# Side-chain edits to a minibinder against a bacterial RES domain-containing protein

The starting design was a 65-residue minibinder, two helices joined by a loop, modelled against a bacterial RES domain-containing protein.

Target sequence: MTVSVWRIASETPDYTAEGLGGKGAEITGGRWNRPGMPMVYSATNIALAALETVVHLNAGALPLNRLLVRIDIPDDVWFMRTNGDVNLLAVGWDVLPAGKVSLDIGDGWLRSNRTALFEVPSAIVPEETNVLINPRHADAGRITAVKTRRWTYDGRLTFGVALASRGGKK

Starting binder: GDDDLKKAKEKFVKMVKEFFKKQEEELREYLEEQGEKGIFTEEIKREKVRSFRDTVRLFVKEIRQ

The two are predicted to dock like this:
């Protein structure tokens, strides 16, 4: 029995879309990791995965070679996940651009190495969650991923990122 | 002004709904195919569609605020 989480990922000659090594985030960093720290970002449903990649399109990211990836997590690995309750996270975890608060939370989790998974609130839809995967944890090898299909955006969606970010502008 | 922003938001809401309606149809087809392979139970398929729809609804609500 497995739990499925999702990502929309690019593919290059160096990285497959279904790769779980966290190399993309290791290079660029993200909300929960500084550059140099491998991490796999995923979402608990496809719509959330899609919405979160729209930010990258607006920020000048090229929409090349995107694929929808299903990540399958054994039930026992899922059960052991760390939970970041939105009501317990320090204020500022959701600022734009990502800041010290969320980066330190992610750093603390990675250094602890206690779990393979960290379920965190989404900065875009805080009632929903992302799942962070620590590639260096012993249980990470039990997680598998498959490419399901190509993912294509309507080019007009890039205009909506400015509208969606208005709520965080304060 | 504010009326122009409101109109732009509603235009974007329509595009989001149209895009994700198509993605929901593809999700339902995918879940049916994977369910025939024994990967998803009927209960899990229903939960995944509901979760998808709820995420879109919450995002649309955020755009309109």
């Amino acid at each position: 029995m497995t739990v499925s989480v999702w990502r929309i990922a690019s593919e290059t000659p160096d990285y497959t879309a279904e790769g779980l090594g966290g190399k993309g985030a290791e290079i660029t960093g993200g909300r929960w990791n500084r550059p140099g720290m491998p991490m796999v970002y995923s979402a608990t449903n496809i719509a959330l995965a899609a919405l979160e990649t729209v930010v990258h399109l607006n920020a000048g990211a090229l929409p090349l070679n995107r694929l929808l990836v299903r990540i399958d997590i054994p039930d026992d690995v899922w059960f052991m996940r760390t939970n970041g309750d939105v009501n317990l996270l320090a204020v500022g975890w959701d600022v734009l651009p990502a800041g010290k608060v969320s980066l330190d939370i992610g750093d603390g989790w990675l250094r602890s190495n206690r779990t393979a998974l960290f379920e965190v609130p989404s900065a875009i839809v805080p009632e929903e969650t992302n799942v962070l995967i620590n590639p260096r944890h012993a249980d990470a090898g039990r997680i598998t991923a498959v490419k399901t299909r190509r993912w294509t955006y309507d080019g007009r969606l890039t205009f909506g990122v400015a509208l969606a970010s208005r709520g965080g502008k304060k | 002004g504010d009326d122009d922003l409101k109109k732009a938001k509603e235009k974007f809401v329509k595009m989001v709904k149209e895009f994700f309606k198509k993605q929901e149809e593809e999700l339902r087809e995918y879940l049916e195919e994977q369910g025939e392979k024994g990967i998803f139970t009927e209960e899990i398929k229903r939960e995944k569609v509901r979760s998808f729809r709820d995420t879109v609804r919450l995002f649309v609500k955020e755009i309109r605020q």

Structures and outcomes were computed rather than measured, with each edit's effect inferred from how the predicted interface was rated.

On the binder's first helix, Phe12, Met15 and Phe19 lay along the target stretch from Trp151 to Gly160, while Phe20 rested on target Ala47, Ala50 and Leu51. Further along, binder Gln23 and Glu26 engaged target Arg149, and binder Tyr30 and Gln34 hydrogen-bonded to target Arg70. The second helix set Phe52 and Thr55 around target Ala47, with Leu58 and Phe59 reaching the target loop that carries Val125.

Each step edited the template, meaning the best binder so far, and was compared with it.

1. K9Y and F19Y, both on the first helix, scored far below the template. Binder Lys9 had made no lasting contact, whereas Phe19 had nestled against target Trp151, Tyr153 and Leu157. A tyrosine hydroxyl may be costly to bury there, but the variant could not be placed reliably, and neither edit was isolated.

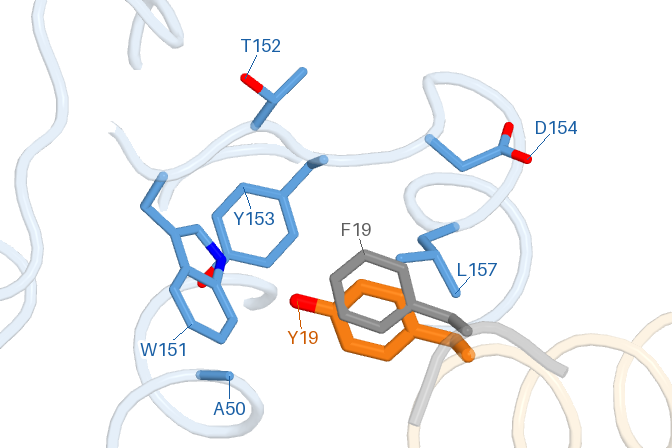
F19Y overlaid on the template's pose near target Trp151, Tyr153 and Leu157, with the old side chain gray, the new one orange and target residues blue. These views use one predicted model apiece and draw its polar contacts as dashes; a bond that most other predictions lack is treated as absent in the text.

2. Q23M with S51N was predicted to be severely damaging. Binder Gln23 had hydrogen-bonded to target Arg149 and leaned on Trp151, while binder Ser51, on the second helix, had bonded to target Asn45. Methionine is a poor substitute for an amide as a hydrogen-bond partner, which may have mattered, though no dependable pose emerged to check this.

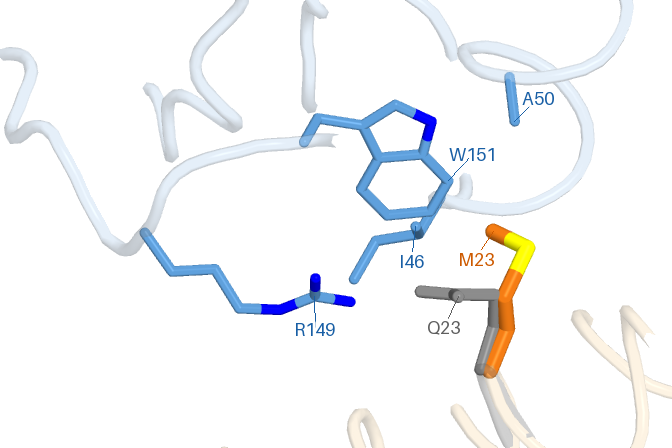
Q23M overlaid on the template's pose, with target Arg149 and Trp151.

3. E62K, near the end of the second helix, scored above the template and was carried forward. Binder Glu62 had lacked a steady partner, and the lysine only grazed target Ile124, Val125 and Pro126. Elsewhere, binder Lys48 gained contact with target Trp6, and Ser51 lost its bond to target Asn45. A positive charge may better suit the neighbourhood of target Glu127, although no salt bridge appeared.

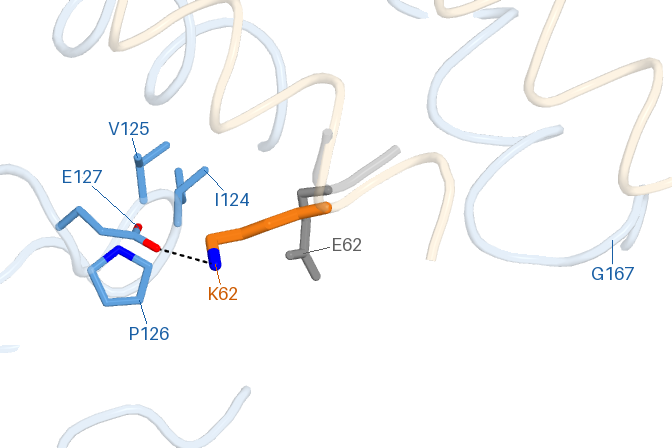
E62K beside target Ile124, Val125, Pro126 and Glu127.

4. Together, E26W and I44Q were predicted to be advantageous, and both entered the template. Binder position 26 gave up its salt bridge with target Arg149, but the tryptophan still lay against that arginine and also reached target Leu68. On the second helix, Gln44 hydrogen-bonded to the backbone of target Thr2, where Ile44 had made no regular contact. Binder Thr41 also met target Met1, and Lys48 bonded to the backbone of target Ser4, while Ala8 left target Leu163. Broader coverage of the target's strands plausibly explained the pair's gain.

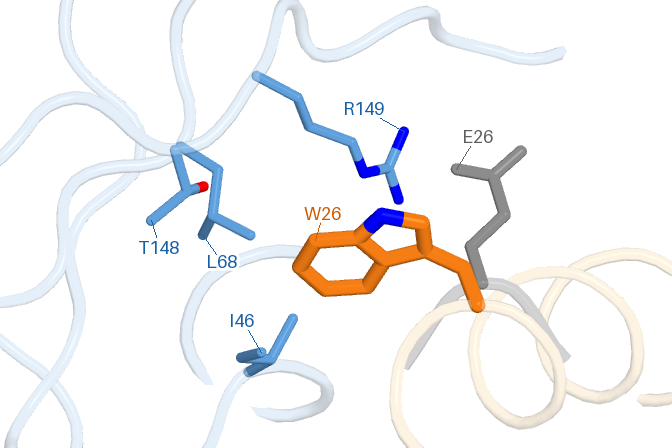
E26W with target Leu68, Thr148 and Arg149.

5. F12E and Q23E were expected to hurt badly. Binder Phe12 had covered target Leu157, Gly160 and Val161, a nonpolar surface that would offer a carboxylate little in return for shedding its water. Binder Gln23 had touched target Arg149 and Trp151. The variant's placement was too uncertain to show what either glutamate did.

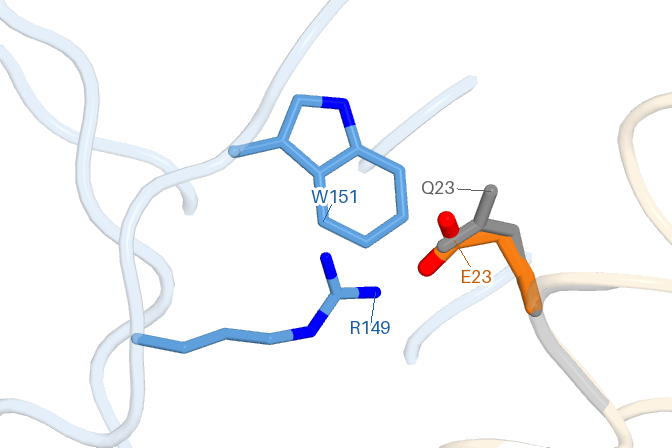
Q23E superimposed on the template's pose beside target Arg149 and Trp151.

6. The pair F20I and I63G scored far below the template. Binder Phe20 had lain over target Ala47, Ala50 and Leu51, and a shorter, branched isoleucine might not fill that space. Binder Ile63 had no persistent contact, but glycine could have loosened the end of the second helix. Without a trustworthy pose, both explanations stayed open.

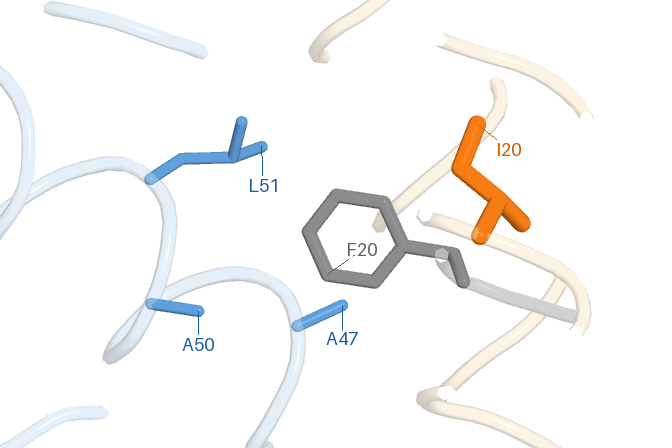
F20I overlaid on the template's pose at target Ala47, Ala50 and Leu51.

7. F20R with W26Y was predicted to be highly damaging, leaving no clear binding arrangement. Arginine brought a charge to the binder position facing target Ala47, Ala50 and Leu51, and tyrosine offered a smaller ring to target Leu68 and Arg149. Both variants lacking Phe20 had now fared poorly, consistent with a need for its ring, although each carried a second edit.

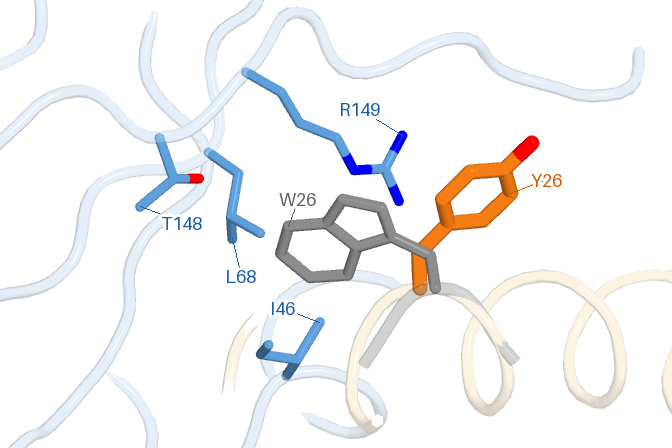
W26Y superimposed on the template's pose near target Leu68 and Arg149.

8. F19H alone scored far below the template. Binder Phe19 had pressed against target Trp151, Asp154 and Leu157, and the histidine variant could not be positioned with confidence. Histidine keeps a flat ring but is smaller and more polar. Together with step 1, this suggested that the site favored a wholly nonpolar ring.

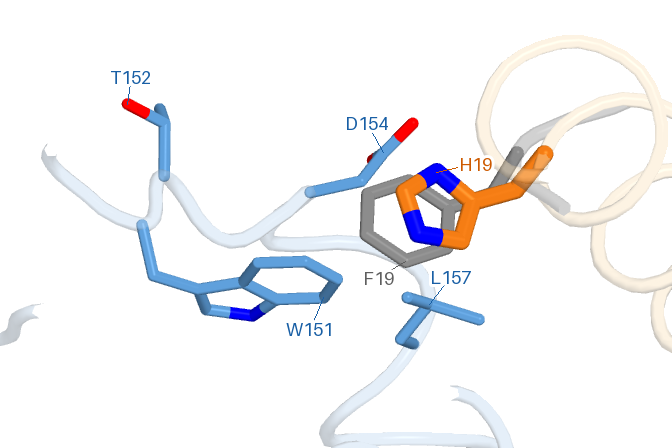
F19H overlaid on the template's pose among target Trp151, Asp154 and Leu157.

9. Combining L27V and F59R was expected to hurt greatly. Leu27, on the binder's first helix, had only brushed target Ile46, whereas Phe59 had sat among target Leu51, Ile124, Val125 and Ala164. A charge in that hydrophobic cluster seemed the likelier cause, but the edits were not separated and no reliable pose resulted.

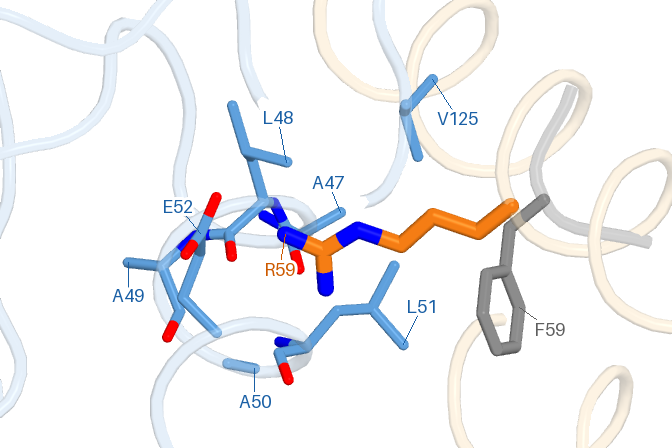
F59R superimposed on the template's pose near target Leu48, Leu51 and Val125.

10. Y30D, late in the first helix, was predicted to be severely damaging by itself. Binder Tyr30 had done two jobs, resting on target Trp6 and Thr148 and hydrogen-bonding to Arg70. Aspartate can pair with arginine, but it probably lacked the reach and surface to replace the ring. The variant found no convincing position on the target.

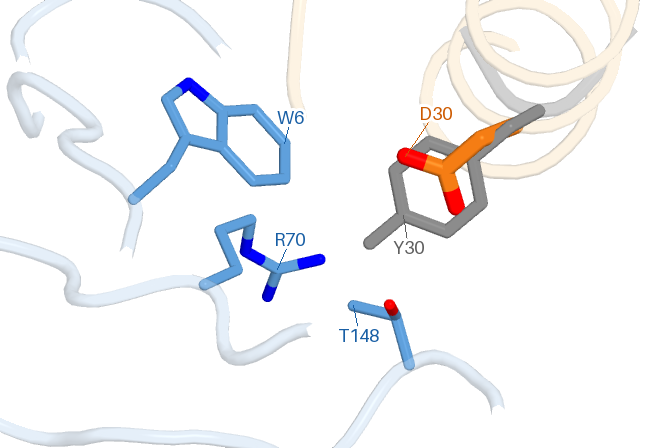
Y30D overlaid on the template's pose with target Trp6, Arg70 and Thr148.

11. W26Y, this time with F59L, scored far below the template and gave no dependable pose. Both edits shrank a binder side chain, one facing target Leu68 and Arg149, the other the cluster around target Leu51 and Ile124. Lost packing was a reasonable explanation, but since W26Y never appeared alone, its share remained unknown.

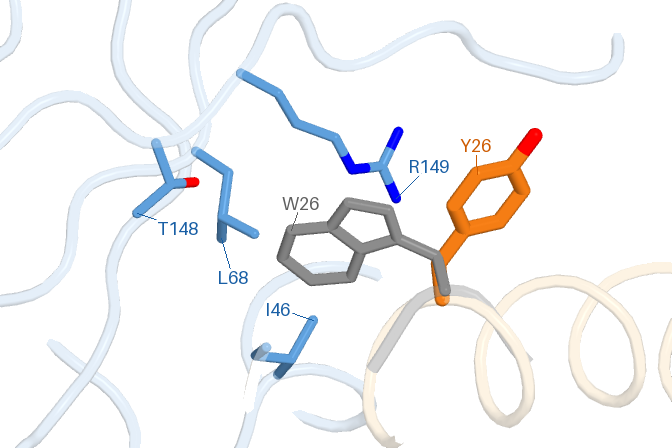
W26Y laid over the template's pose beside target Ile46, Leu68, Thr148 and Arg149.

12. M15I and K48Q were expected to help, and the template took up both. Binder Met15 had touched only target Arg156, while isoleucine also reached Leu157. On the second helix, Lys48's bond to the backbone of target Ser4 gave way to Gln48 lying against target Trp6 and hydrogen-bonding to it. Binder Lys11 and Phe40 gained contacts with target Phe159 and Arg70 respectively, and Phe59 lost target Val125. The added nonpolar contact, the new amide or both could have been responsible.

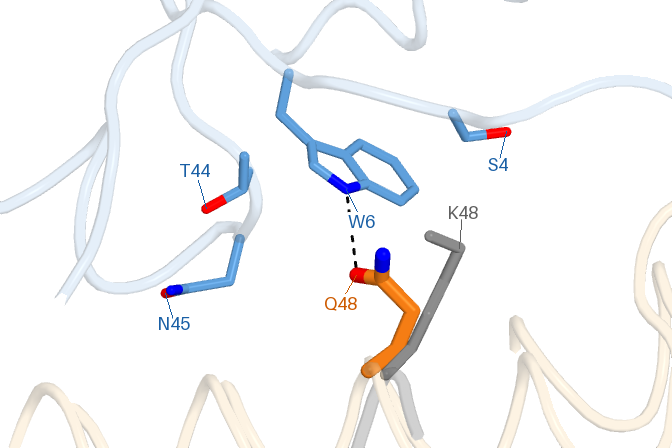
K48Q with target Ser4, Trp6, Thr44 and Asn45.

13. F19N with Q48V scored below the template. Binder Phe19 had contacted target Trp151, Tyr153, Asp154 and Leu157, but asparagine merely skimmed the last two. Binder Val48 lost the glutamine's hold on target Trp6. New contacts elsewhere, including a bond from binder Thr55 to target Glu128, apparently did not compensate. The drop was milder than with F19H, on a different template, but again fitted a preference for phenylalanine.

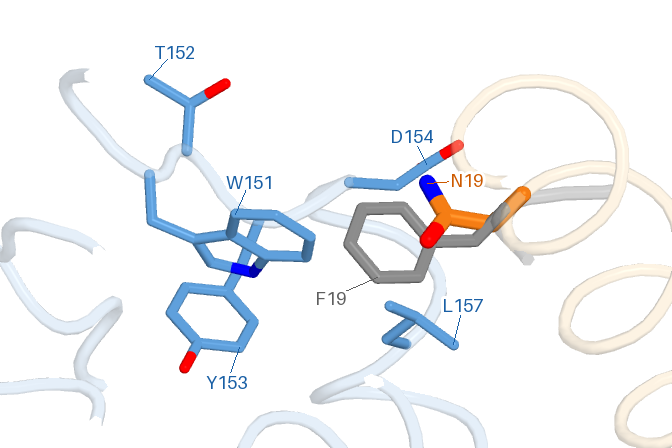
F19N among target Trp151, Tyr153, Asp154 and Leu157.

14. L5N and S51Q were predicted to be tolerated, scoring about level with the template, which stayed unchanged. Near the binder's N-terminus, Leu5 had lightly touched target Leu163 and Arg166, and asparagine still brushed Leu163. Binder Gln51 rested on target Asn45 as the serine had, so little changed at either site.

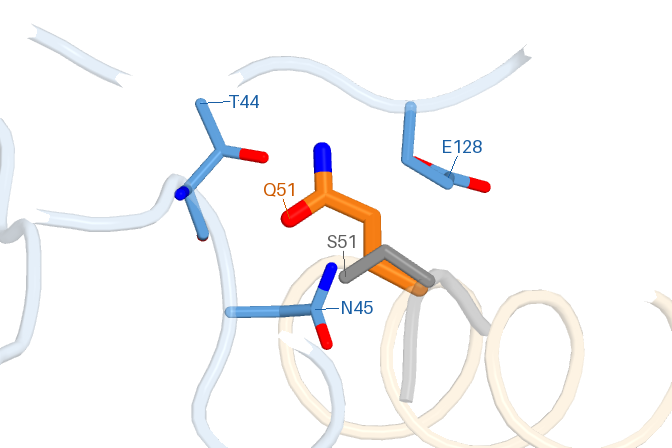
S51Q beside target Thr44, Asn45 and Glu128.

15. R50V and F52A, both on the second helix, made no appreciable difference and were not kept. Binder Arg50's faint contact with target Glu128 disappeared, and Ala52 touched target Asn45 where Phe52 had covered Ile46 and Ala47. Binder Thr55 gained a bond to target Glu128, and Phe59 regained target Val125. These shifts may have offset the missing ring, or it may have contributed little.

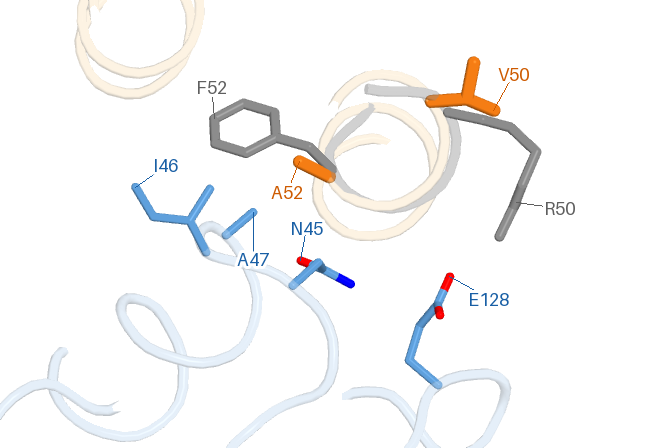
F52A and R50V with target Asn45, Ile46, Ala47 and Glu128.

16. Q23E with I39K scored about the same as the template and did not replace it. Binder Glu23 turned the hydrogen bond with target Arg149 into a salt bridge and stayed against Trp151. In the binder's loop, Ile39 had grazed target Arg70, and lysine put a like charge near it, so attraction and repulsion may have cancelled. Tolerance of Q23E here pointed toward F12E as the trouble in step 5, though the backgrounds differed.

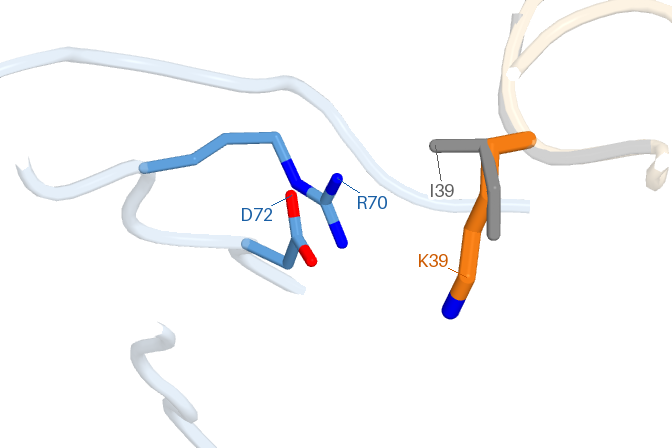
I39K near target Arg70 and Asp72.

17. Q48H and F52H were predicted to be neutral, so the template stood. Binder His48 reproduced the glutamine's packing and hydrogen bond with target Trp6 and also touched Ser4. Binder His52 lost target Ile46 but stayed on Ala47 and bonded to its backbone. Histidine probably suited these positions because its polar atoms found partners.

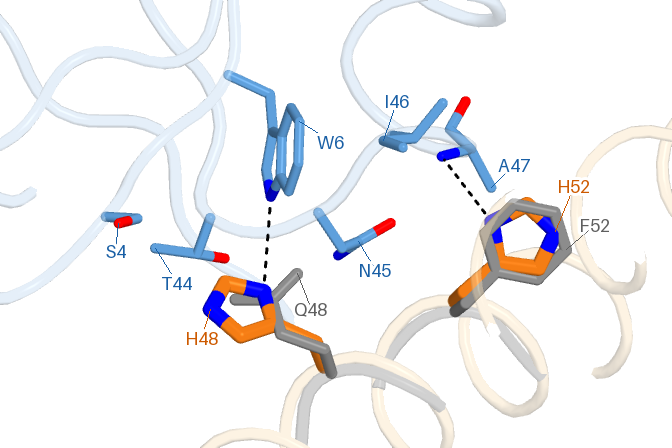
Q48H and F52H with target Ser4, Trp6, Ile46 and Ala47.

18. I15L and I39V were expected neither to help nor to hurt, and were not carried forward. Binder Leu15 kept target Arg156 but lost Leu157, while Val39 stayed in light contact with target Arg70 and also brushed Met1. The Leu157 contact gained in step 12 therefore appeared dispensable.

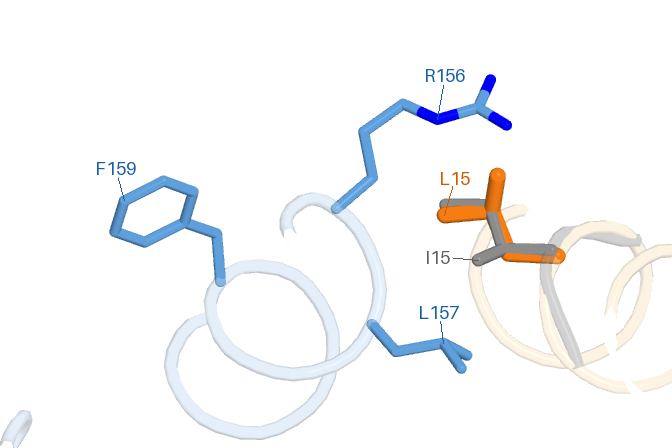
I15L beside target Arg156, Leu157 and Phe159.

19. Q48D with F59R scored far below the template, with no credible placement. Binder Gln48 had bonded to target Trp6, which the shorter aspartate might not reach, and Phe59 had lain against target Leu51, Val55 and Ile124. Every variant replacing Phe59 fell sharply, whether with arginine or leucine, suggesting that size mattered as well as hydrophobicity, though none changed it alone.

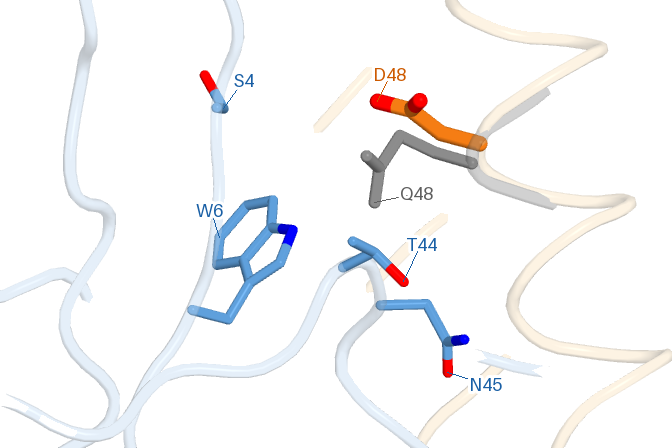
Q48D overlaid on the template's pose near target Ser4 and Trp6.

The best design overall was the template from step 12, which carried M15I, E26W, I44Q, K48Q and E62K. It scored far above the start, and its interface was predicted with confidence.

Final binder: GDDDLKKAKEKFVKIVKEFFKKQEEWLREYLEEQGEKGIFTEEQKREQVRSFRDTVRLFVKKIRQ

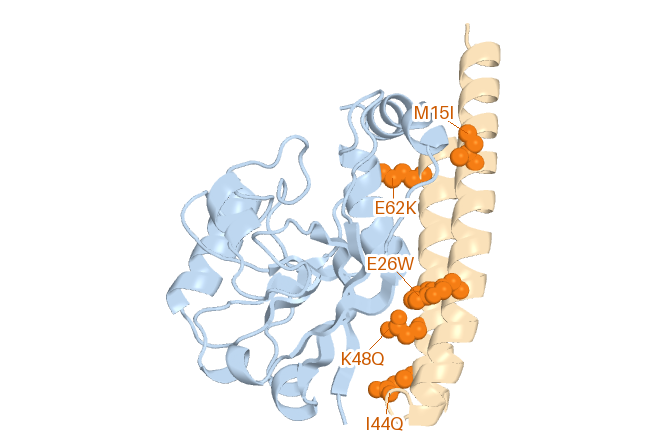
The whole final complex, with the target pale blue, the binder pale orange and side chains that differ from the start as orange spheres.

Against this target, the predictions favored an aromatic core. The clearest cases were binder Phe19, a nonpolar ring against target Trp151 and Leu157, and binder Tyr30, which combined packing on target Trp6 with a bond to Arg70. Paired edits also supported phenylalanine at binder positions 12, 20 and 59, facing the nonpolar surfaces around target Leu157, Ala50 and Ile124 respectively.

Around that core, they favored binder Trp26 over target Leu68 and Arg149 together with Gln44 near target Thr2, an aliphatic residue at position 15, and hydrogen-bonding side chains at positions 23 and 48 for target Arg149 and Trp6. Lysine was preferred to glutamate at binder position 62, where in the final design it bonded to the backbone of target Ala123 and Ile124. Binder positions 5, 39, 50, 51 and 52 accepted some variation. The predictions argued most strongly against shrinking the core rings or introducing polar or charged groups in their place.